Mutating a nanobody against a NUDIX domain-containing protein

The target is a NUDIX domain-containing protein from Candidatus Jorgensenbacteria: MKQFTAVRSVIFHRDKILIIRESMRYAGGTQKGKYDFPGGKIEPGEQYDDAVKREVFEETGLRVKVGKPFHVGEWRPEINGERIQIIGIFFECSLSGDSEVKLSSAHDAYKWIEPEEYKQHNITEETERAFKAYLLK

The starting nanobody, numbered sequentially rather than by an antibody scheme: QVQLQESGGGLVQPGGSLRLSCAASGSSIRRYAVGWYRQAPGKQREPVAISYSSGSTAYAEPVKGRFTISRDNAQNKVYLQMNSLKPEDTAVYYCWLYDYRTLTDSWGQGTQVTVSS

This is the structural model for those sequences.
């Protein structure tokens, strides 16, 4: 089984956290129509915090500073008929620029939500666990 | 510090094609976002096409299907193939690079593209 490390970004701005929705039309998507945090796999030789900044910029157009890690998650998606293991590390992030979100084609919606209201949104199971961890710390 | 130098602009008839090139020096472009912005007279500079370090690309809506961005990490170059050019594509085109690590932008001097009969 192939194994990867992913980073996820909890971007805090004016008491709200950004969530983004995977497009139902994106061919590479595994969580169609659900919201999660911006992020993706660390590339070989890439510093983990650079991966956070890169993925956030690619997916949202936002520029962020990377803060503390606060949660580790794991999931086992099936991609191209192959099951893989992903270890996800979740980081607190803050904006280093404007707050205008410009989504990539892989995502079709975003929300700035109050963290305590996370259960009111159609989020992935791993995103739910990360919100719980964020609020307990 | 990265330096960017554009070439390939010029005058072309509607329906024509041009290929813009951008040579980068001072650092490898491999881990940067690179792309093209344009500015028409009296308008704000706007994004045209972006090549992310992941290999993903993004295009402004007016150019989708007509323009193609590519990058050559080995030669440290970025290209914009512009097909089916229209008068509204007339602008100064700027090569652009974004360093995710330092959160800084770099810009070329610009190259004029004029689409006119």
């Amino acid at each position: 089984m192939k194994q990867f490390t992913a980073v996820r970004s909890v971007i805090f701005h004016r008491d709200k956290i950004l969530i983004i929705r995977e497009s139902m039309r994106y061919a590479g998507g595994t969580q169609k129509g659900k919201y999660d945090f911006p992020g993706g796999k660390i590339e070989p030789g890439e510093q983990y915090d650079d991966a956070v900044k890169r993925e956030v910029f690619e997916e949202t157009g936002l520029r962020v500073k990377v803060g503390k890690p606060f949660h580790v998650g794991e999931w086992r998606p099936e991609i191209n008929g192959e099951r893989i293991q992903i270890i996800g590390i979740f980081f607190e992030c803050s904006l280093s620029g404007d707050s205008e979100v410009k989504l990539s084609s892989a995502h079709d919606a975003y929300k700035w939500i109050e963290p305590e209201e996370y259960k009111q949104h159609n989020i992935t199971e791993e995103t739910e666990r990360a919100f719980k961890a964020y609020l307990l710390k | 510090q990265v330096q960017l130098q554009e070439s390939g602009g010029g005058l072309v008839q509607p329906g024509g094609s041009l290929r813009l090139s951008c040579a980068a020096s001072g650092s490898s472009i491999r881990r940067y976002a690179v792309g093209w912005y344009r500015q028409a007279p009296g308008k704000q500079r706007e994004p045209v096409a972006i090549s992310y370090s992941s290999g993903s690309t993004a295009y402004a809506e007016p150019v989708k299907g007509r323009f193609t961005i590519s990058r050559d990490n080995a030669q440290n170059k970025v290209y914009l193939q512009m097909n089916s050019l229209k008068p509204e594509d007339t602008a100064v085109y700027y090569c652009w690079l974004y360093d995710y690590r330092t959160l800084t932008d770099s810009w070329g001097q610009g190259t004029q593209v004029t689409v006119s009969s």

None of these binders has been made or assayed, and every structure and outcome is a prediction.

1. The first candidate combines p.Tyr100Arg and p.Asp105Asn in the binder's CDR3, and ranks far worse than the starting sequence, which remains the parent. In the parent, Tyr100 rests against target Lys53, Arg54 and Phe57, while Asp105 forms a salt bridge with target Arg63. The candidate cannot be placed reliably on the target. Adding positive charge and removing negative charge near basic residues could both hurt.

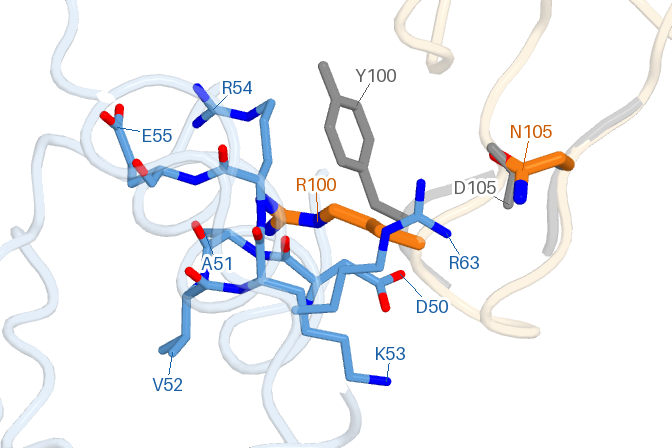
Mutations p.Tyr100Arg and p.Asp105Asn are laid onto the parent's pose, with old side chains gray, new ones orange, and target residues including Lys53, Arg54 and Arg63 blue. Throughout, dashed lines are the polar contacts of just the one model drawn; the text counts only contacts that most of the models share.

2. For p.Tyr100Leu with p.Leu103Val, both in CDR3, the predicted effect is strongly negative, and the parent sequence stays. Binder Leu103 only grazes target Lys53, Arg63, Val64 and Ser96, so losing the well-packed Tyr100 ring is the likelier cause. With paired mutations and no dependable model of the complex, that remains an inference.

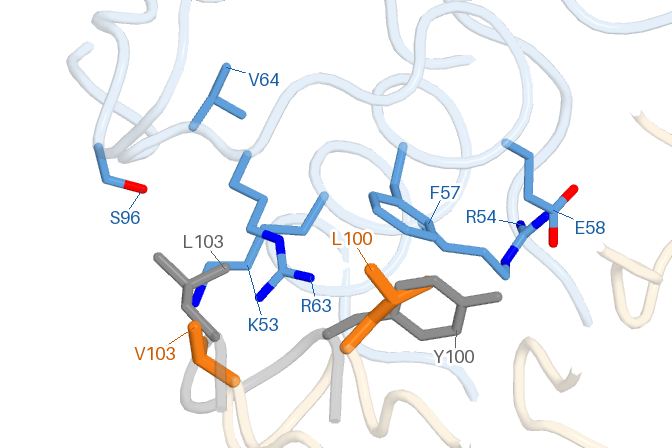
Mutations p.Tyr100Leu and p.Leu103Val appear with target residues including Lys53, Phe57 and Arg63.

3. Pairing p.Arg31Ser in CDR1 with p.Trp96Phe in CDR3 ranks far worse, and neither is kept. The parent's Arg31 hydrogen-bonds to the backbone of target Pro44, and its Trp96 lies against target Phe57. Smaller side chains may fall short of these partners, but the candidate's position is too uncertain to tell.

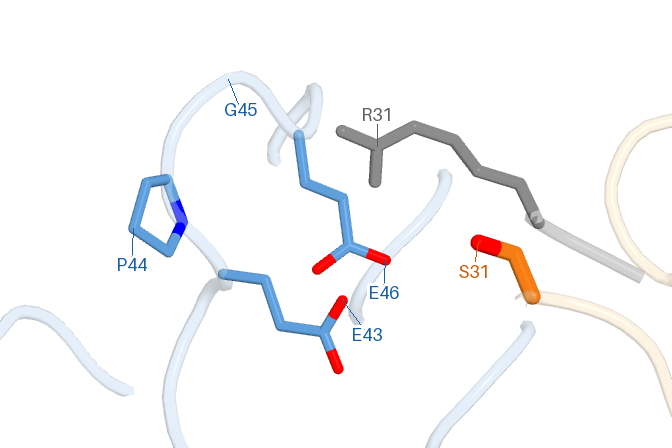
Mutation p.Arg31Ser is shown by the target loop from Glu43 to Glu46.

4. The CDR3 mutation p.Arg101His ranks far better and enters the parent sequence. Like arginine, histidine sits against target Asp50 and keeps a backbone hydrogen bond with target Lys53. It adds a hydrogen bond to Asp50, and binder Leu103 now settles against Lys53. The compact ring may let this loop fit more closely, with less positive charge beside the lysine.

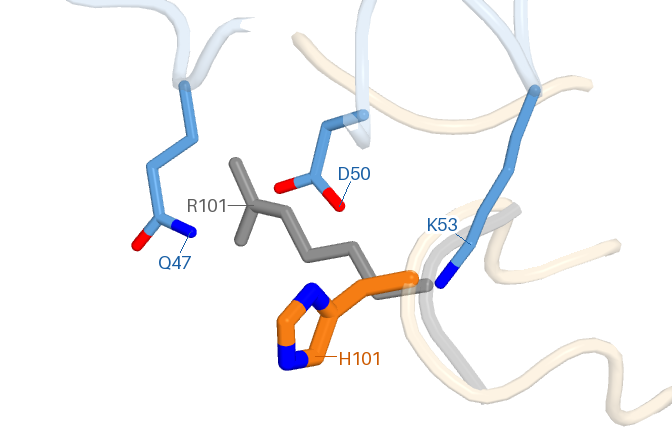
Mutation p.Arg101His is drawn with target Gln47, Asp50 and Lys53.

5. With p.Ser54Thr in CDR2 and p.Asp105Asn in CDR3, the predicted effect is strongly negative, so both are dropped. Binder Ser54 hydrogen-bonds to target Glu58 in the parent, but no trustworthy arrangement emerges for the candidate. Asparagine cannot reproduce the salt bridge to target Arg63. Both candidates carrying it fare badly, suggesting that the charge matters, although neither isolates it.

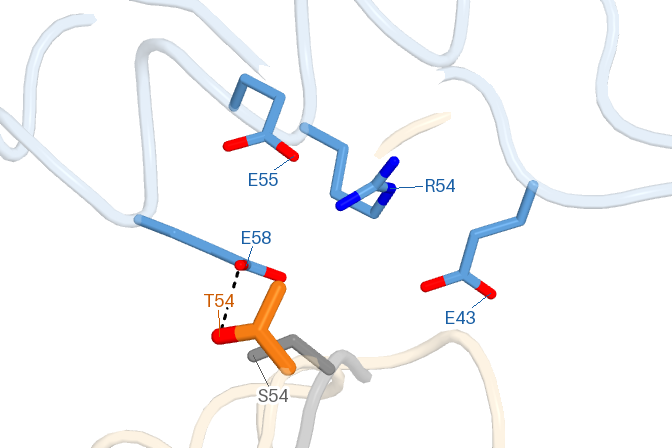
Target Glu43, Arg54, Glu55 and Glu58 accompany p.Ser54Thr.

6. On its own, p.Tyr100Glu ranks far worse and is discarded. An acid might seem suited to target Lys53 and Arg54, yet the modelled complex becomes unreliable. Together with the arginine and leucine candidates, this suggests that the site prefers a broad ring, able to cover target Phe57 and the hydrocarbon stems of the basic side chains.

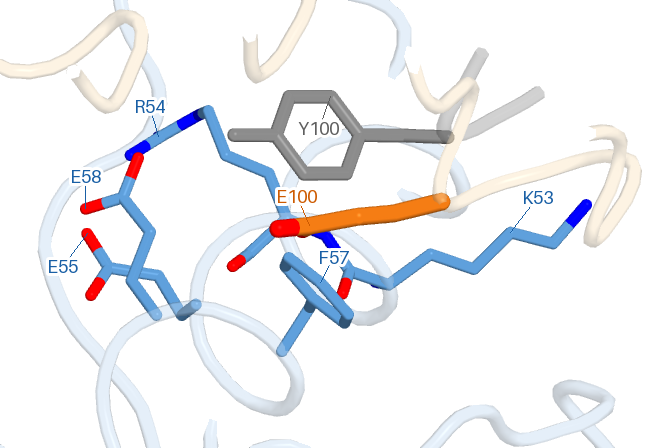
Mutation p.Tyr100Glu is laid onto the parent's pose near target Lys53, Arg54 and Phe57.

7. Enlarging a CDR3 ring through p.Tyr98Trp has a strongly negative predicted effect, leaving the parent sequence in place. Tryptophan still touches target Phe57 and Arg63, but contacts shift elsewhere. Binder Arg30 and Arg31 gain salt bridges to target Glu43, and binder Ala33 meets Phe57. Meanwhile, the binder loses the Ser54 hydrogen bond to Glu58, the Tyr100 packing against Phe57 and the His101 backbone bond to Lys53. The bulkier ring apparently displaces the binder at a cost the new contacts do not repay.

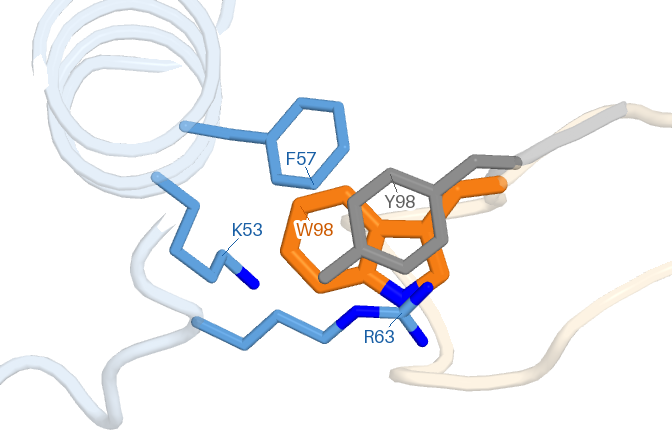
Mutation p.Tyr98Trp is shown with target Lys53, Phe57 and Arg63.

8. The candidate carrying p.Val34Ala in CDR1 and p.Ser54Tyr in CDR2 ranks better and becomes the parent sequence. Binder position 34 has no persistent target contact before or after. At position 54, a hydrogen bond to target Glu58 gives way to packing against target Glu43, Glu46 and Arg54. This broader contact plausibly helps, though the pair alone cannot assign credit.

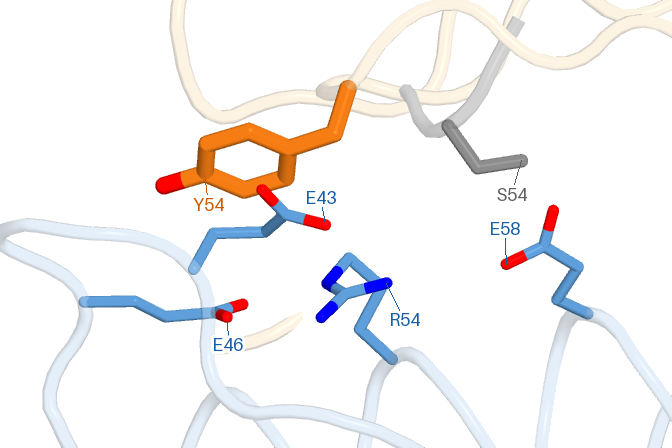
Mutation p.Ser54Tyr appears among target Glu43, Glu46, Arg54 and Glu58.

9. The reversion p.Tyr54Ser, with Ala34 retained, ranks worse. Serine recovers its hydrogen bond to target Glu58, and binder Arg31 regains its bond to the backbone of target Pro44, but the ring's packing is gone. This comparison isolates position 54 and favors tyrosine, which stays.

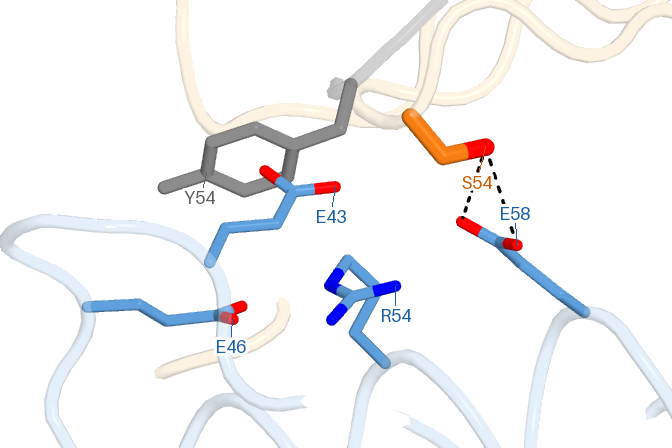
Mutation p.Tyr54Ser is drawn with target Glu43, Glu46, Arg54 and Glu58.

10. For the reversion p.His101Arg, the predicted effect is negative, and the parent keeps histidine. Arginine preserves the backbone hydrogen bond to target Lys53 but loses both the packing and the hydrogen bond with target Asp50. As candidate 4 also suggests, a long, positive side chain seems poorly suited here.

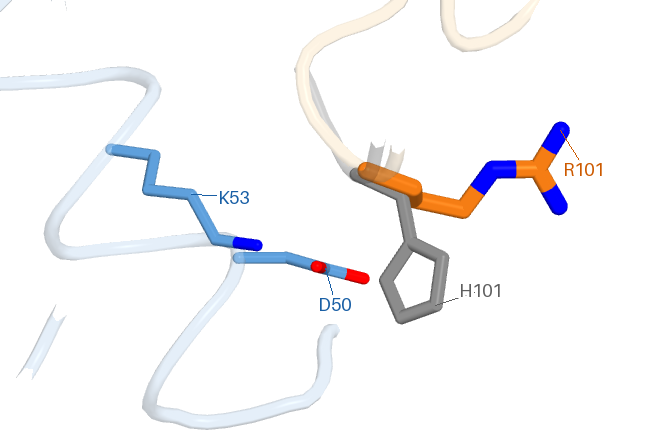
Target Asp50 and Lys53 are shown beside p.His101Arg.

11. In CDR2, p.Ser56Asp ranks worse and is not carried forward. The parent's Ser56 hydrogen-bonds to target Glu58. Aspartate instead puts a negative charge near that carboxylate, probably exchanging attraction for repulsion.

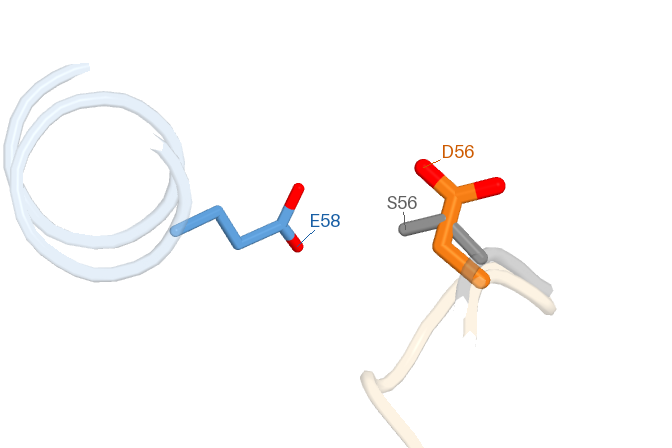
Mutation p.Ser56Asp appears next to target Glu58.

12. The predicted effect of p.Tyr54Thr is negative, so the parent sequence is unchanged. Threonine still touches target Glu43 and Arg54 but no longer reaches Glu46. Like serine, it offers a hydroxyl without tyrosine's length or flat surface, which may explain why both rank lower.

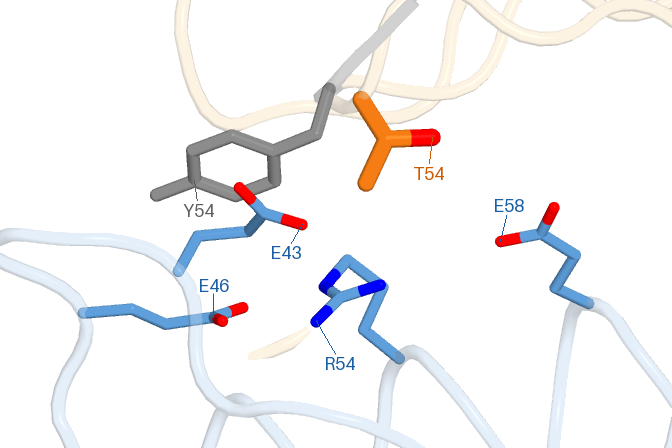
Mutation p.Tyr54Thr is shown with target Glu43, Glu46, Arg54 and Glu58.

13. Combining p.Tyr54His with p.His101Arg ranks far worse, and both are set aside. The parent's contacts with target Glu43, Glu46, Arg54 and Asp50 are at stake, but the candidate's placement is too doubtful to show which survive. Arg101 is already unfavorable alone, and the smaller ring at binder position 54 may compound the loss.

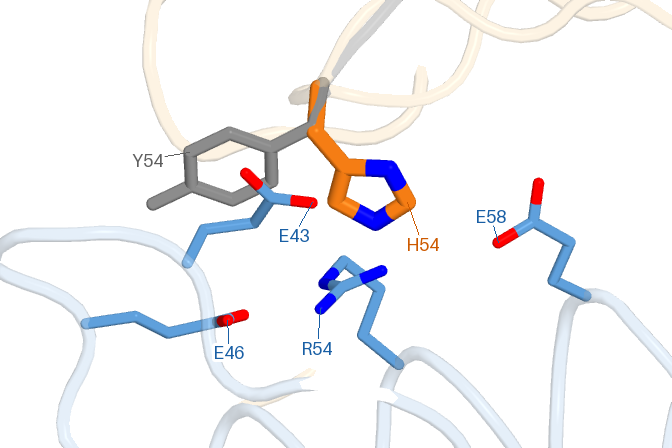
Mutation p.Tyr54His is laid onto the parent's pose by target Glu43, Glu46, Arg54 and Glu58.

14. Together, p.Ser56Asn and p.His101Ser have a positive predicted effect, and both join the parent sequence. Binder Asn56 keeps the hydrogen bond to target Glu58 and adds packing against it, offering roughly aspartate's size without its charge. Binder Ser101 gives up target Asp50 but retains the backbone bond to Lys53. Contact with Asp50 therefore looks dispensable in this combination, although the separate contributions of the mutations are unknown.

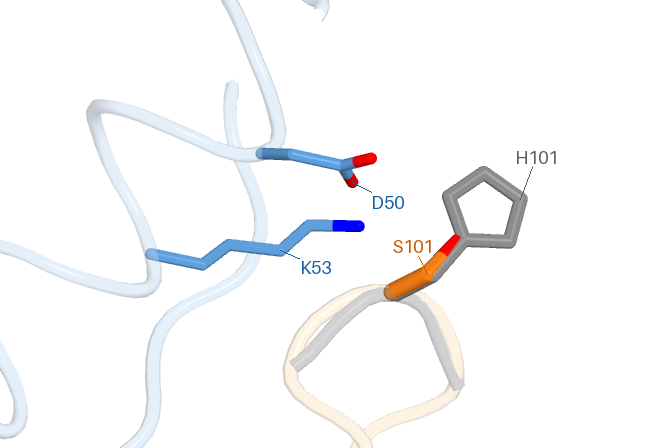
Mutation p.His101Ser is drawn with target Asp50 and Lys53.

15. With p.Arg30Ser and p.Tyr32Lys in CDR1, the ranking is essentially unchanged, and the parent sequence is retained. Neither position engages the target consistently, before or after mutation, which fits a neutral result. Binder Asn56 loses its packing against target Glu58 without an evident penalty.

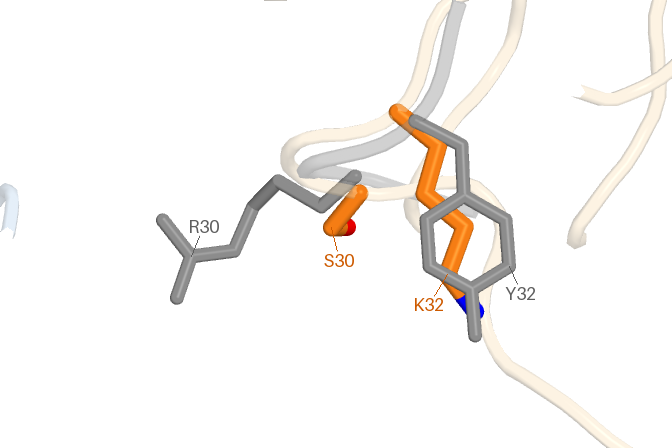
Mutations p.Arg30Ser and p.Tyr32Lys are shown with no target residue near enough to draw.

The best design overall is candidate 14, which ranks far better than the start and has a confidently predicted interface. It carries p.Val34Ala, p.Ser54Tyr, p.Ser56Asn and p.Arg101Ser: QVQLQESGGGLVQPGGSLRLSCAASGSSIRRYAAGWYRQAPGKQREPVAISYSYGNTAYAEPVKGRFTISRDNAQNKVYLQMNSLKPEDTAVYYCWLYDYSTLTDSWGQGTQVTVSS

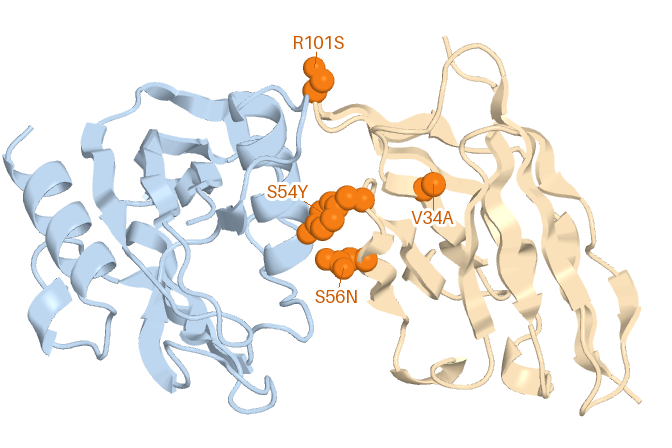
The final complex shows the target in pale blue, the binder in pale orange, and side chains that differ from the start as orange spheres.

The predictions favor a binder that surrounds target Phe57 with aromatic side chains, here Tyr52, Trp96, Tyr98 and Tyr100. Single mutations support tyrosine at positions 98 and 100, whereas Trp96 changes only in a pair and Tyr52 is never varied. Around this core, binder Asp105 pairs with target Arg63, Leu103 leans on target Lys53, and Arg31 hydrogen-bonds to the target backbone, at Gly45 in the final model.

The models also prefer tyrosine at binder position 54, against target Glu43 and Arg54, and a neutral hydrogen-bonding residue at 56, facing target Glu58. At binder position 101 they favor something compact, either histidine or serine alongside Asn56, with the backbone bond to Lys53 intact. They disfavor small side chains at 54, an acid at 56, tryptophan at 98, losing the ring at 100, arginine at 101 and, less certainly, neutralizing Asp105.